Building a minibinder against a PTS IIB component

A phenylalanine on one helix of our target offers a binder a broad, oily ring, with more hydrophobic side chains around it and a few polar ones farther along. The target is the IIB component of a PTS system from Clostridiaceae, and our partner for it is a 91-residue minibinder. All the structures and binding outcomes here come from computer prediction, and none from an assay.

Target sequence: MKIVTCCGSGLVTSFMIQTNVEKALKELEINDIDVEVSSVGAAKNIPAEIYIGGREISSQLGMLDGKVIVLNNIIDSMEIRAKLAEALTELNYFN

Starting binder: SDEDRAKEIYEAVEAKELTVEQLFEAAEYLLKVFKENFGPEEEELLRKMRIVYEDLQRRAEEYGDDPEFIEMLRMFVLFLVQKTMDIMARQ

This is the structural model for those sequences.
Amino acid sequence: MKIVTCCGSGLVTSFMIQTNVEKALKELEINDIDVEVSSVGAAKNIPAEIYIGGREISSQLGMLDGKVIVLNNIIDSMEIRAKLAEALTELNYFN
Amino acid sequence: SDEDRAKEIYEAVEAKELTVEQLFEAAEYLLKVFKENFGPEEEELLRKMRIVYEDLQRRAEEYGDDPEFIEMLRMFVLFLVQKTMDIMARQ
């Protein structure tokens, strides 16, 4: 399973989201999910089950073929953990 | 203490009280504190944070007055506060 973190321009916010997603996965005791950083334009060419970005690129995330998570605050660990756990549940990861 | 100073930086960034120059000074301080407390498992994170810091410095020459750039820099400083406080808490 793969998660892609996306931003509209530059990779700074994608890096910050990646780091906090990896921390959330560690807190959930998950160690078999790959997290990759990408721009939104390149992300459509990267097959993944989950794509995560901030509000500023939410309209561009609609072109992605997978479950999309839009974060209101990219450094909010509680938001990231909650939305990530919800998406994984919908994908039957915990089954 | 470094914890008190990091909390002061957090509050100042949220209140939008810091100039771009002061944001870079805060980032440099937070990276220094992180480096003083990191272990082998944080080496890659420190390297990536320094790469981002340097990239933002280069962009500041052209985009230092752009509100979107300033907000991204604020978010980066808050991110550094978060990571620096996390590593201090493990001591």
């Amino acid at each position: 399973m793969k998660i892609v973190t996306c931003c509209g321009s530059g990779l700074v916010t994608s890096f910050m989201i990646q780091t906090n997603v990896e921390k959330a996965l560690k807190e959930l005791e998950i160690n078999d999910i790959d997290v990759e950083v990408s721009s939104v334009g390149a992300a459509k060419n990267i097959p993944a089950e989950i794509y995560i970005g901030g509000r500023e690129i939410s309209s561009q995330l609609g072109m992605l073929d997978g479950k999309v998570i839009v974060l209101n605050n990219i450094i909010d660990s509680m938001e990231i953990r909650a939305k990530l756990a919800e998406a994984l549940t919908e994908l039957n990861y915990f089954n | 203490s470094d914890e008190d100073r990091a909390k002061e930086i957090y509050e100042a960034v949220e209140a939008k009280e810091l100039t771009v120059e002061q944001l870079f000074e805060a980032a440099e301080y937070l990276l220094k504190v992180f480096k003083e407390n990191f272990g082998p498992e944080e080496e890659e994170l420190l390297r990536k944070m320094r790469i981002v810091y340097e990239d933002l410095q280069r962009r500041a020459e052209e985009y230092g007055d752009d509100p979107e750039f300033i907000e991204m820099l604020r978010m980066f400083v808050l991110f550094l506060v978060q990571k620096t406080m996390d590593i201090m808490a493990r001591q």

That phenylalanine is target F15. The binder's third helix meets it and target V12, while the fourth reaches across to target M16, T19, N20, K23, I74, I75 and S77. Every mutation is in the binder, and each variant is made from, and compared with, the best design so far, which we call the working design.

We begin with M75P, in the fourth helix, where the methionine rests against target I74 and I75. Where this mutation is made, predicted affinity slips. The complex has no reliable placement, probably because proline lacks the backbone NH that a helix needs. We keep the starting design.

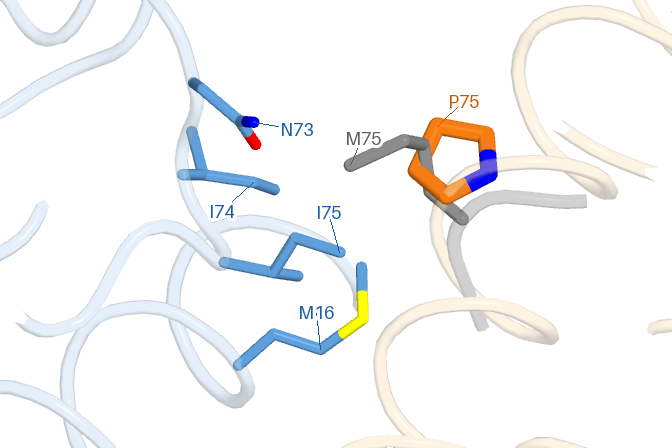
M75P near target M16, N73, I74 and I75, with the old side chain gray, the new one orange and target residues blue, as in all close-ups. Here and below, any dashes link polar atoms that lie close in one sampled model; the description keeps to bonds found in a majority of the models.

L56W changes a third-helix leucine that has no consistent contact with the target. It leaves the binder's modelled hold looser than the working design's. The binding geometry is uncertain, and no lost contact explains why; tryptophan may simply be too bulky here.

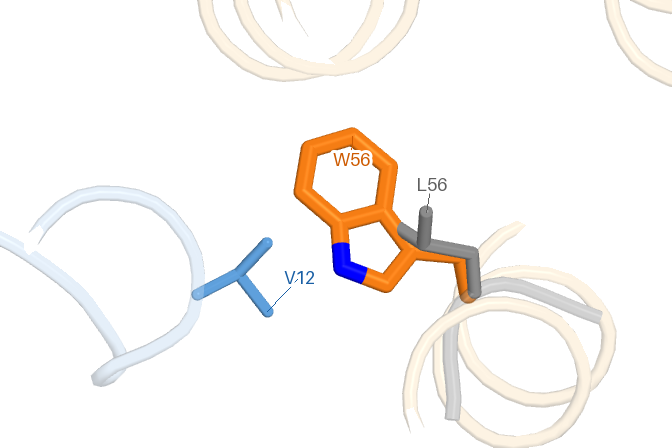
L56W beside target V12.

K48A shortens a third-helix lysine that lies against target F15. Against the target, this variant is predicted to perform worse than the working design, and it finds no convincing fit. Lysine's long hydrocarbon stem can cover an aromatic ring, which alanine is probably too short to do.

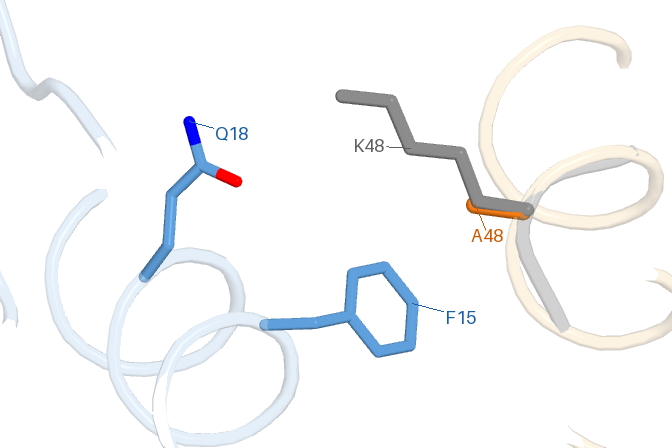
K48A, overlaid on the earlier design's pose, with target F15 and Q18.

K48E reverses the charge of that same lysine on target F15. Computed affinity decreases, again without a dependable arrangement. An aromatic face attracts cations, so a carboxylate is plausibly a poor replacement.

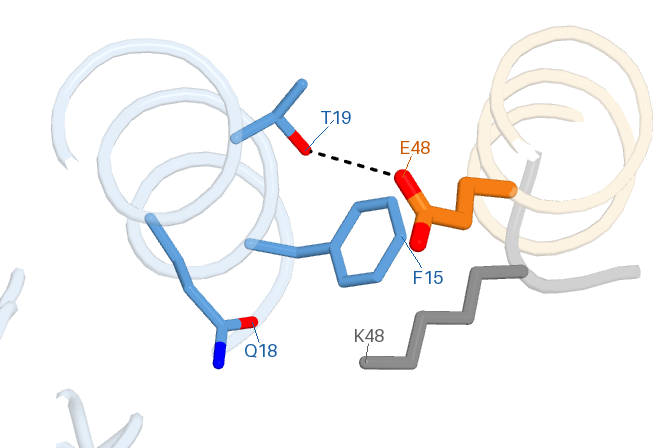
K48E with target F15, Q18 and T19.

F79S replaces a fourth-helix ring that sits among target F15, M16, T19 and I75. With serine there, predicted affinity drops, and the binder's position is unresolved. A small polar side chain would presumably leave a hollow in the middle of the hydrophobic patch.

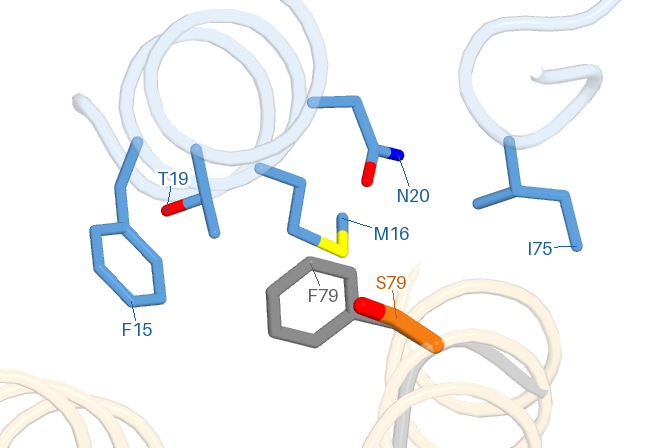
F79S, overlaid on the earlier pose, with target F15, M16, T19, N20 and I75.

V52E+Q82N alters both helices. The valine touches target V12 and F15, and the glutamine hydrogen-bonds to target N20, S77 and the backbone of I75. The pair loosens the modelled hold and gives no trustworthy complex. A charge on an oily surface could be responsible, or an amide too short to reach its partners; we cannot separate them.

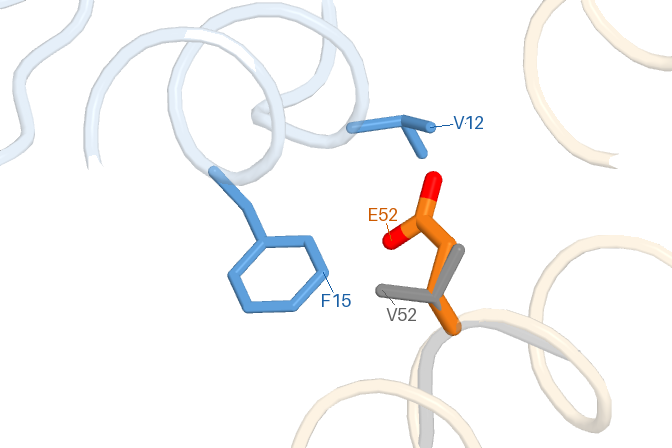
V52E from V52E+Q82N, overlaid on the earlier pose, with target V12 and F15.

D55Y replaces a third-helix aspartate that only grazes target V12. This variant is predicted to perform far better than the working design. The tyrosine settles against V12, and the likely gain comes from covering a hydrophobic side chain with a ring where there was a carboxylate. We carry D55Y forward.

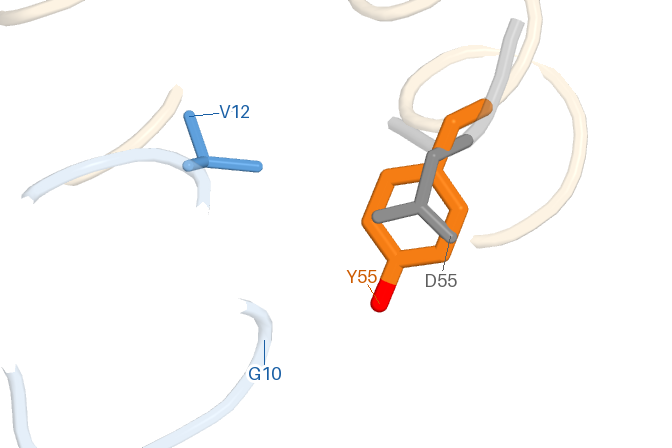
D55Y with target G10 and V12.

L45N+M72L changes a third-helix leucine on target F15 and a fourth-helix methionine on target V12. Computed affinity decreases sharply, and the binder has no clear seat. Asparagine may cover the ring poorly, or branched leucine may fit badly, but neither is tested alone.

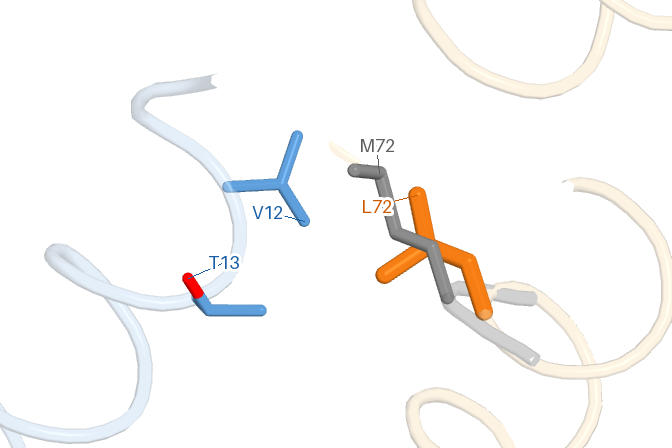
M72L from L45N+M72L, with target V12 and T13.

L78F enlarges a fourth-helix leucine that leans on target I75. Where this mutation is made, predicted affinity falls. The phenylalanine still touches I75, so the contacts do not explain the loss; its flat shape may suit the spot less well.

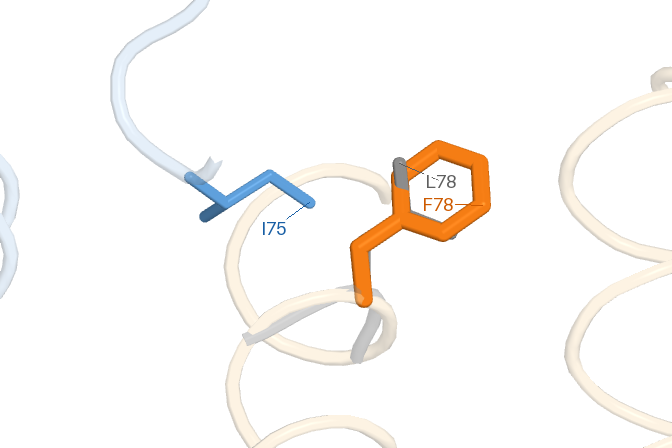
L78F against target I75.

K48P+F79D replaces the lysine on target F15 and the ring amid target F15, M16, T19 and I75. It leaves the modelled hold much looser, with no credible placement. Proline could disrupt the third helix and aspartate could put a charge in the oily centre, so either might be enough.

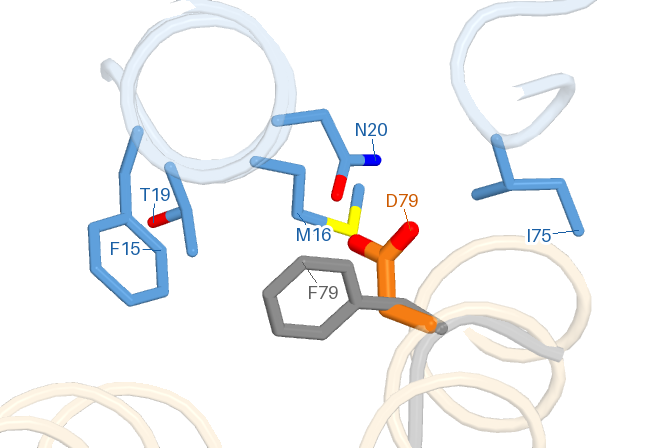
F79D from K48P+F79D, overlaid on the earlier pose, with target F15, M16, T19, N20 and I75.

L45F swaps the leucine beside target F15 for an aromatic ring. The variant is predicted to perform far worse than the working design, and its binding mode is unclear. Two rings can stack well, but they need room and the proper angle, which may be lacking here.

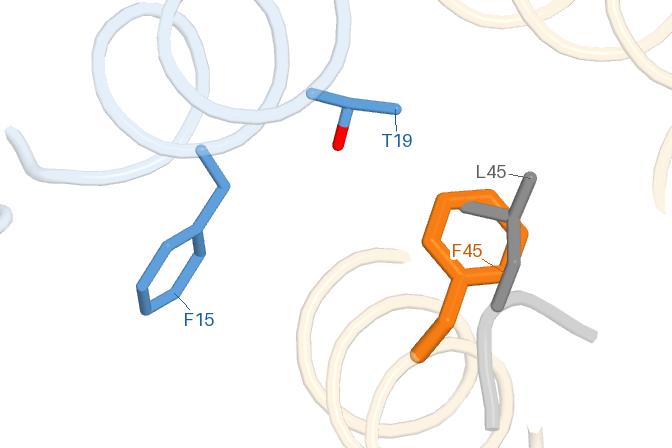
L45F with target F15 and T19.

F79M puts a flexible hydrophobic chain in place of the ring that contacts target F15, M16, T19 and I75. Computed affinity decreases steeply, and no reliable complex emerges. Together with the serine result, this suggests that the site needs the breadth and rigidity of a ring as well as its oiliness.

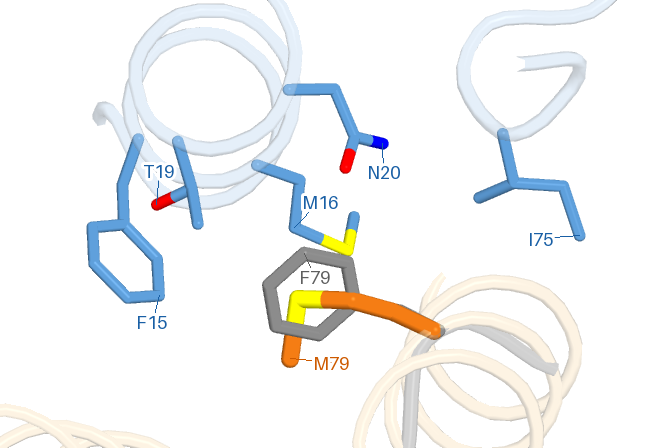
F79M, overlaid on the earlier pose, with target F15, M16, T19, N20 and I75.

K48I trades the lysine on target F15 for a branched hydrocarbon. Predicted affinity plunges, and the binder's position is again uncertain. Alanine, glutamate and isoleucine all fall short here, so lysine's reach, its positive charge, or both probably matter.

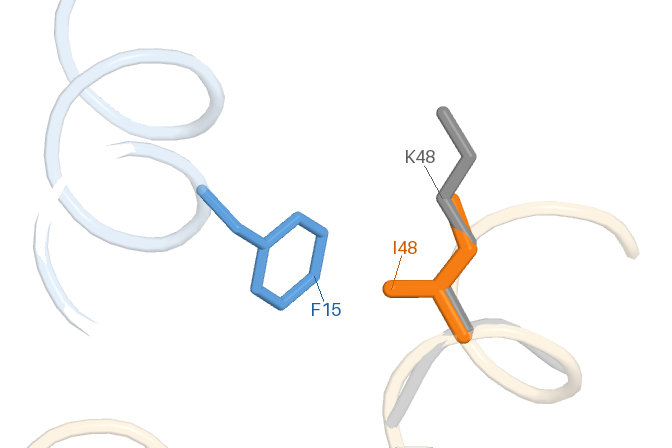
K48I, overlaid on the earlier pose, with target F15.

M75I+K83L changes two fourth-helix residues. In the working design, the methionine touches target M16, I74 and I75, and the lysine hydrogen-bonds to target N20. The pair leaves the modelled hold looser. The new isoleucine keeps target M16 and I75 but loses I74, the new leucine meets target T19, and binder L56 gains target V12. However, the lysine's bond is gone, as are those from binder Q82 to target N20 and S77. Those polar losses may outweigh the added packing, though we cannot assign the result to one mutation.

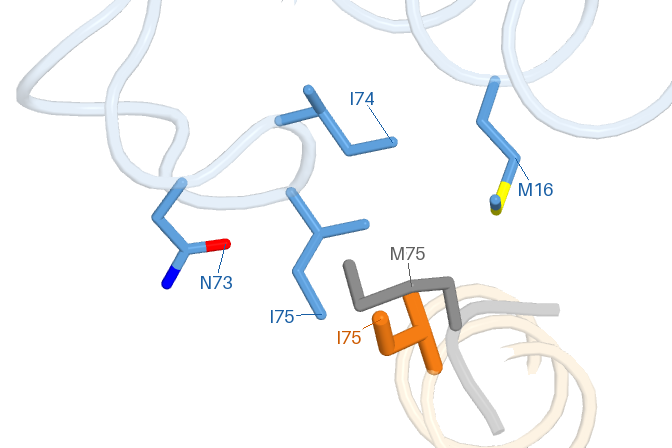
M75I from M75I+K83L, with target M16, N73, I74 and I75.

M72T+M75N replaces two methionines, the first on target V12 and the second on target M16, I74 and I75. This variant is predicted to perform better than the working design. Threonine keeps the V12 contact, while asparagine touches only I74. The contacts offer no obvious reason for the gain, although shorter side chains may let the fourth helix sit more comfortably. Both mutations join D55Y, and they share the credit.

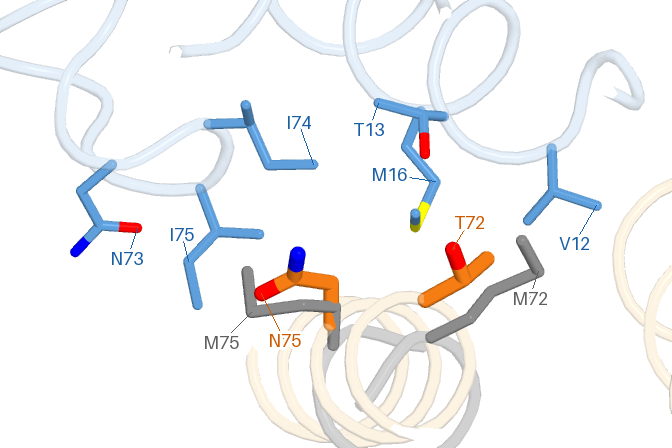
M72T+M75N with target V12, T13, M16, N73, I74 and I75.

M49R changes a third-helix methionine that now just brushes target F15. Computed affinity decreases greatly, with no dependable fit. So light a contact hardly accounts for that; perhaps a large charged group cannot be accommodated so near the hydrophobic core of the interface.

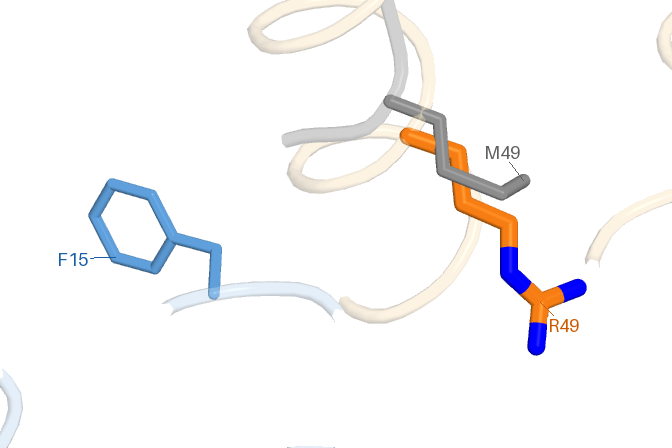
M49R beside target F15.

V52A trims the valine that touches target V12 and F15. Where this mutation is made, predicted affinity climbs. Alanine keeps only V12, but binder L45 regains contact with F15, while binder K83 comes near the like charge of target K23. A smaller nonpolar side chain may let the third helix seat better, and alanine also favors helical structure. V52A enters the working design.

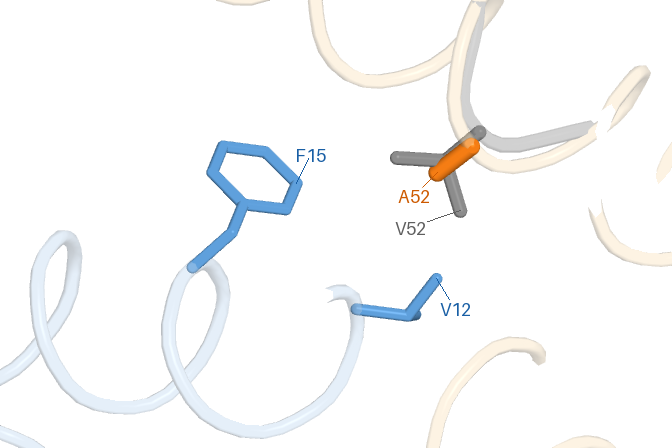
V52A with target V12 and F15.

N75I makes the asparagine beside target I74 hydrophobic. It leaves the modelled hold about as it was. Isoleucine touches target M16 as well as I74, without a clear benefit. This position apparently accepts either chemistry, which hints that K83L was the costlier half of the earlier M75I+K83L, although the background differs. We keep the asparagine.

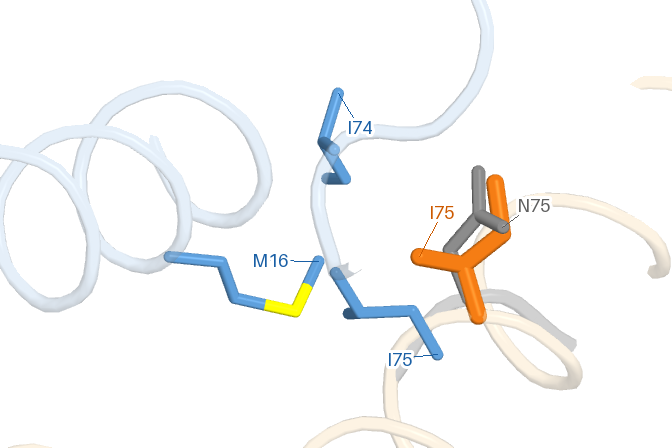
N75I with target M16, I74 and I75.

E62R+L78M changes a third-helix glutamate with no lasting target contact and the leucine on target I75. The variant is predicted to perform worse than the working design. Arginine also makes no steady contact, and methionine still meets I75, so the contacts leave the loss unexplained. Either the charge reversal or the more flexible side chain could be at fault.

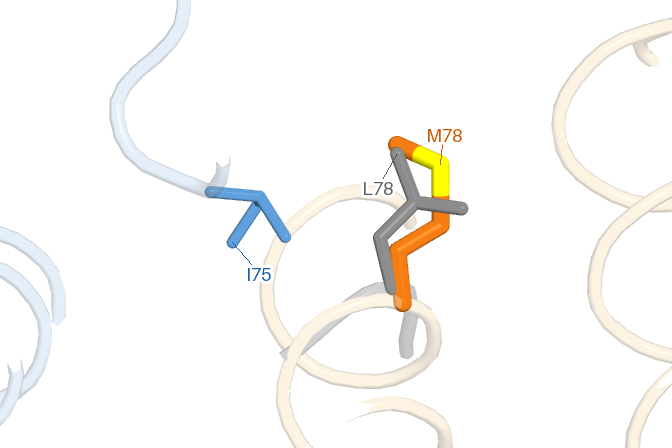
L78M from E62R+L78M, against target I75.

The best design overall is therefore V52A+D55Y+M72T+M75N. It is predicted to bind far better than the start, and its interface is modelled with confidence.

Final binder: SDEDRAKEIYEAVEAKELTVEQLFEAAEYLLKVFKENFGPEEEELLRKMRIAYEYLQRRAEEYGDDPEFIETLRNFVLFLVQKTMDIMARQ

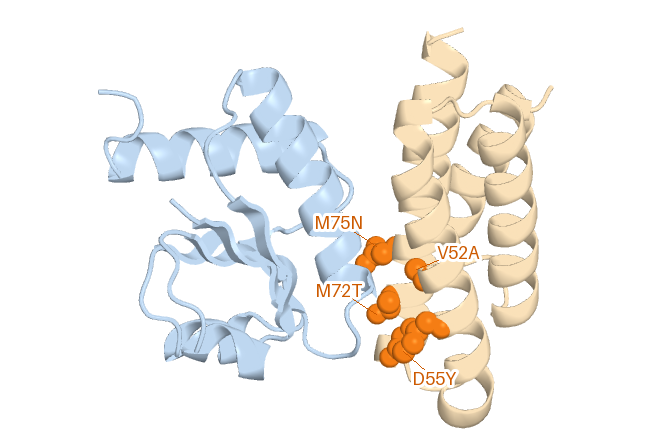
The whole final complex, with the target pale blue, the binder pale orange and the side chains that differ from the start as orange spheres.

So what does this target want from a binder? The predictions favor a closely fitted cover for target F15, made of binder L45, K48, M49 and F79. Keep the aromatic ring at 79, which also spans target M16, T19 and I75, and the long cationic lysine at 48. Around target V12, they favor a small alanine at binder 52 and a tyrosine at 55, which in the final model also reaches target G10, with L56 alongside. Binder F76 covers target M16, and leucine is the preferred residue of those tried at 78, against target I75. Threonine at binder 72 does well alongside either asparagine or isoleucine at 75.

At the polar edge, the models favor keeping binder Q82 bonded to target N20, S77 and the I75 backbone, and binder K83 bonded to N20. Binder D86 forms a salt bridge with target K23 in both the starting and final models, though it is never varied. The predictions argue against proline in the contact helices, new charges in the oily patch, and bulkier rings at binder 45, 56 or 78. On this surface, they favor a side chain that fits over one that is merely larger or more hydrophobic.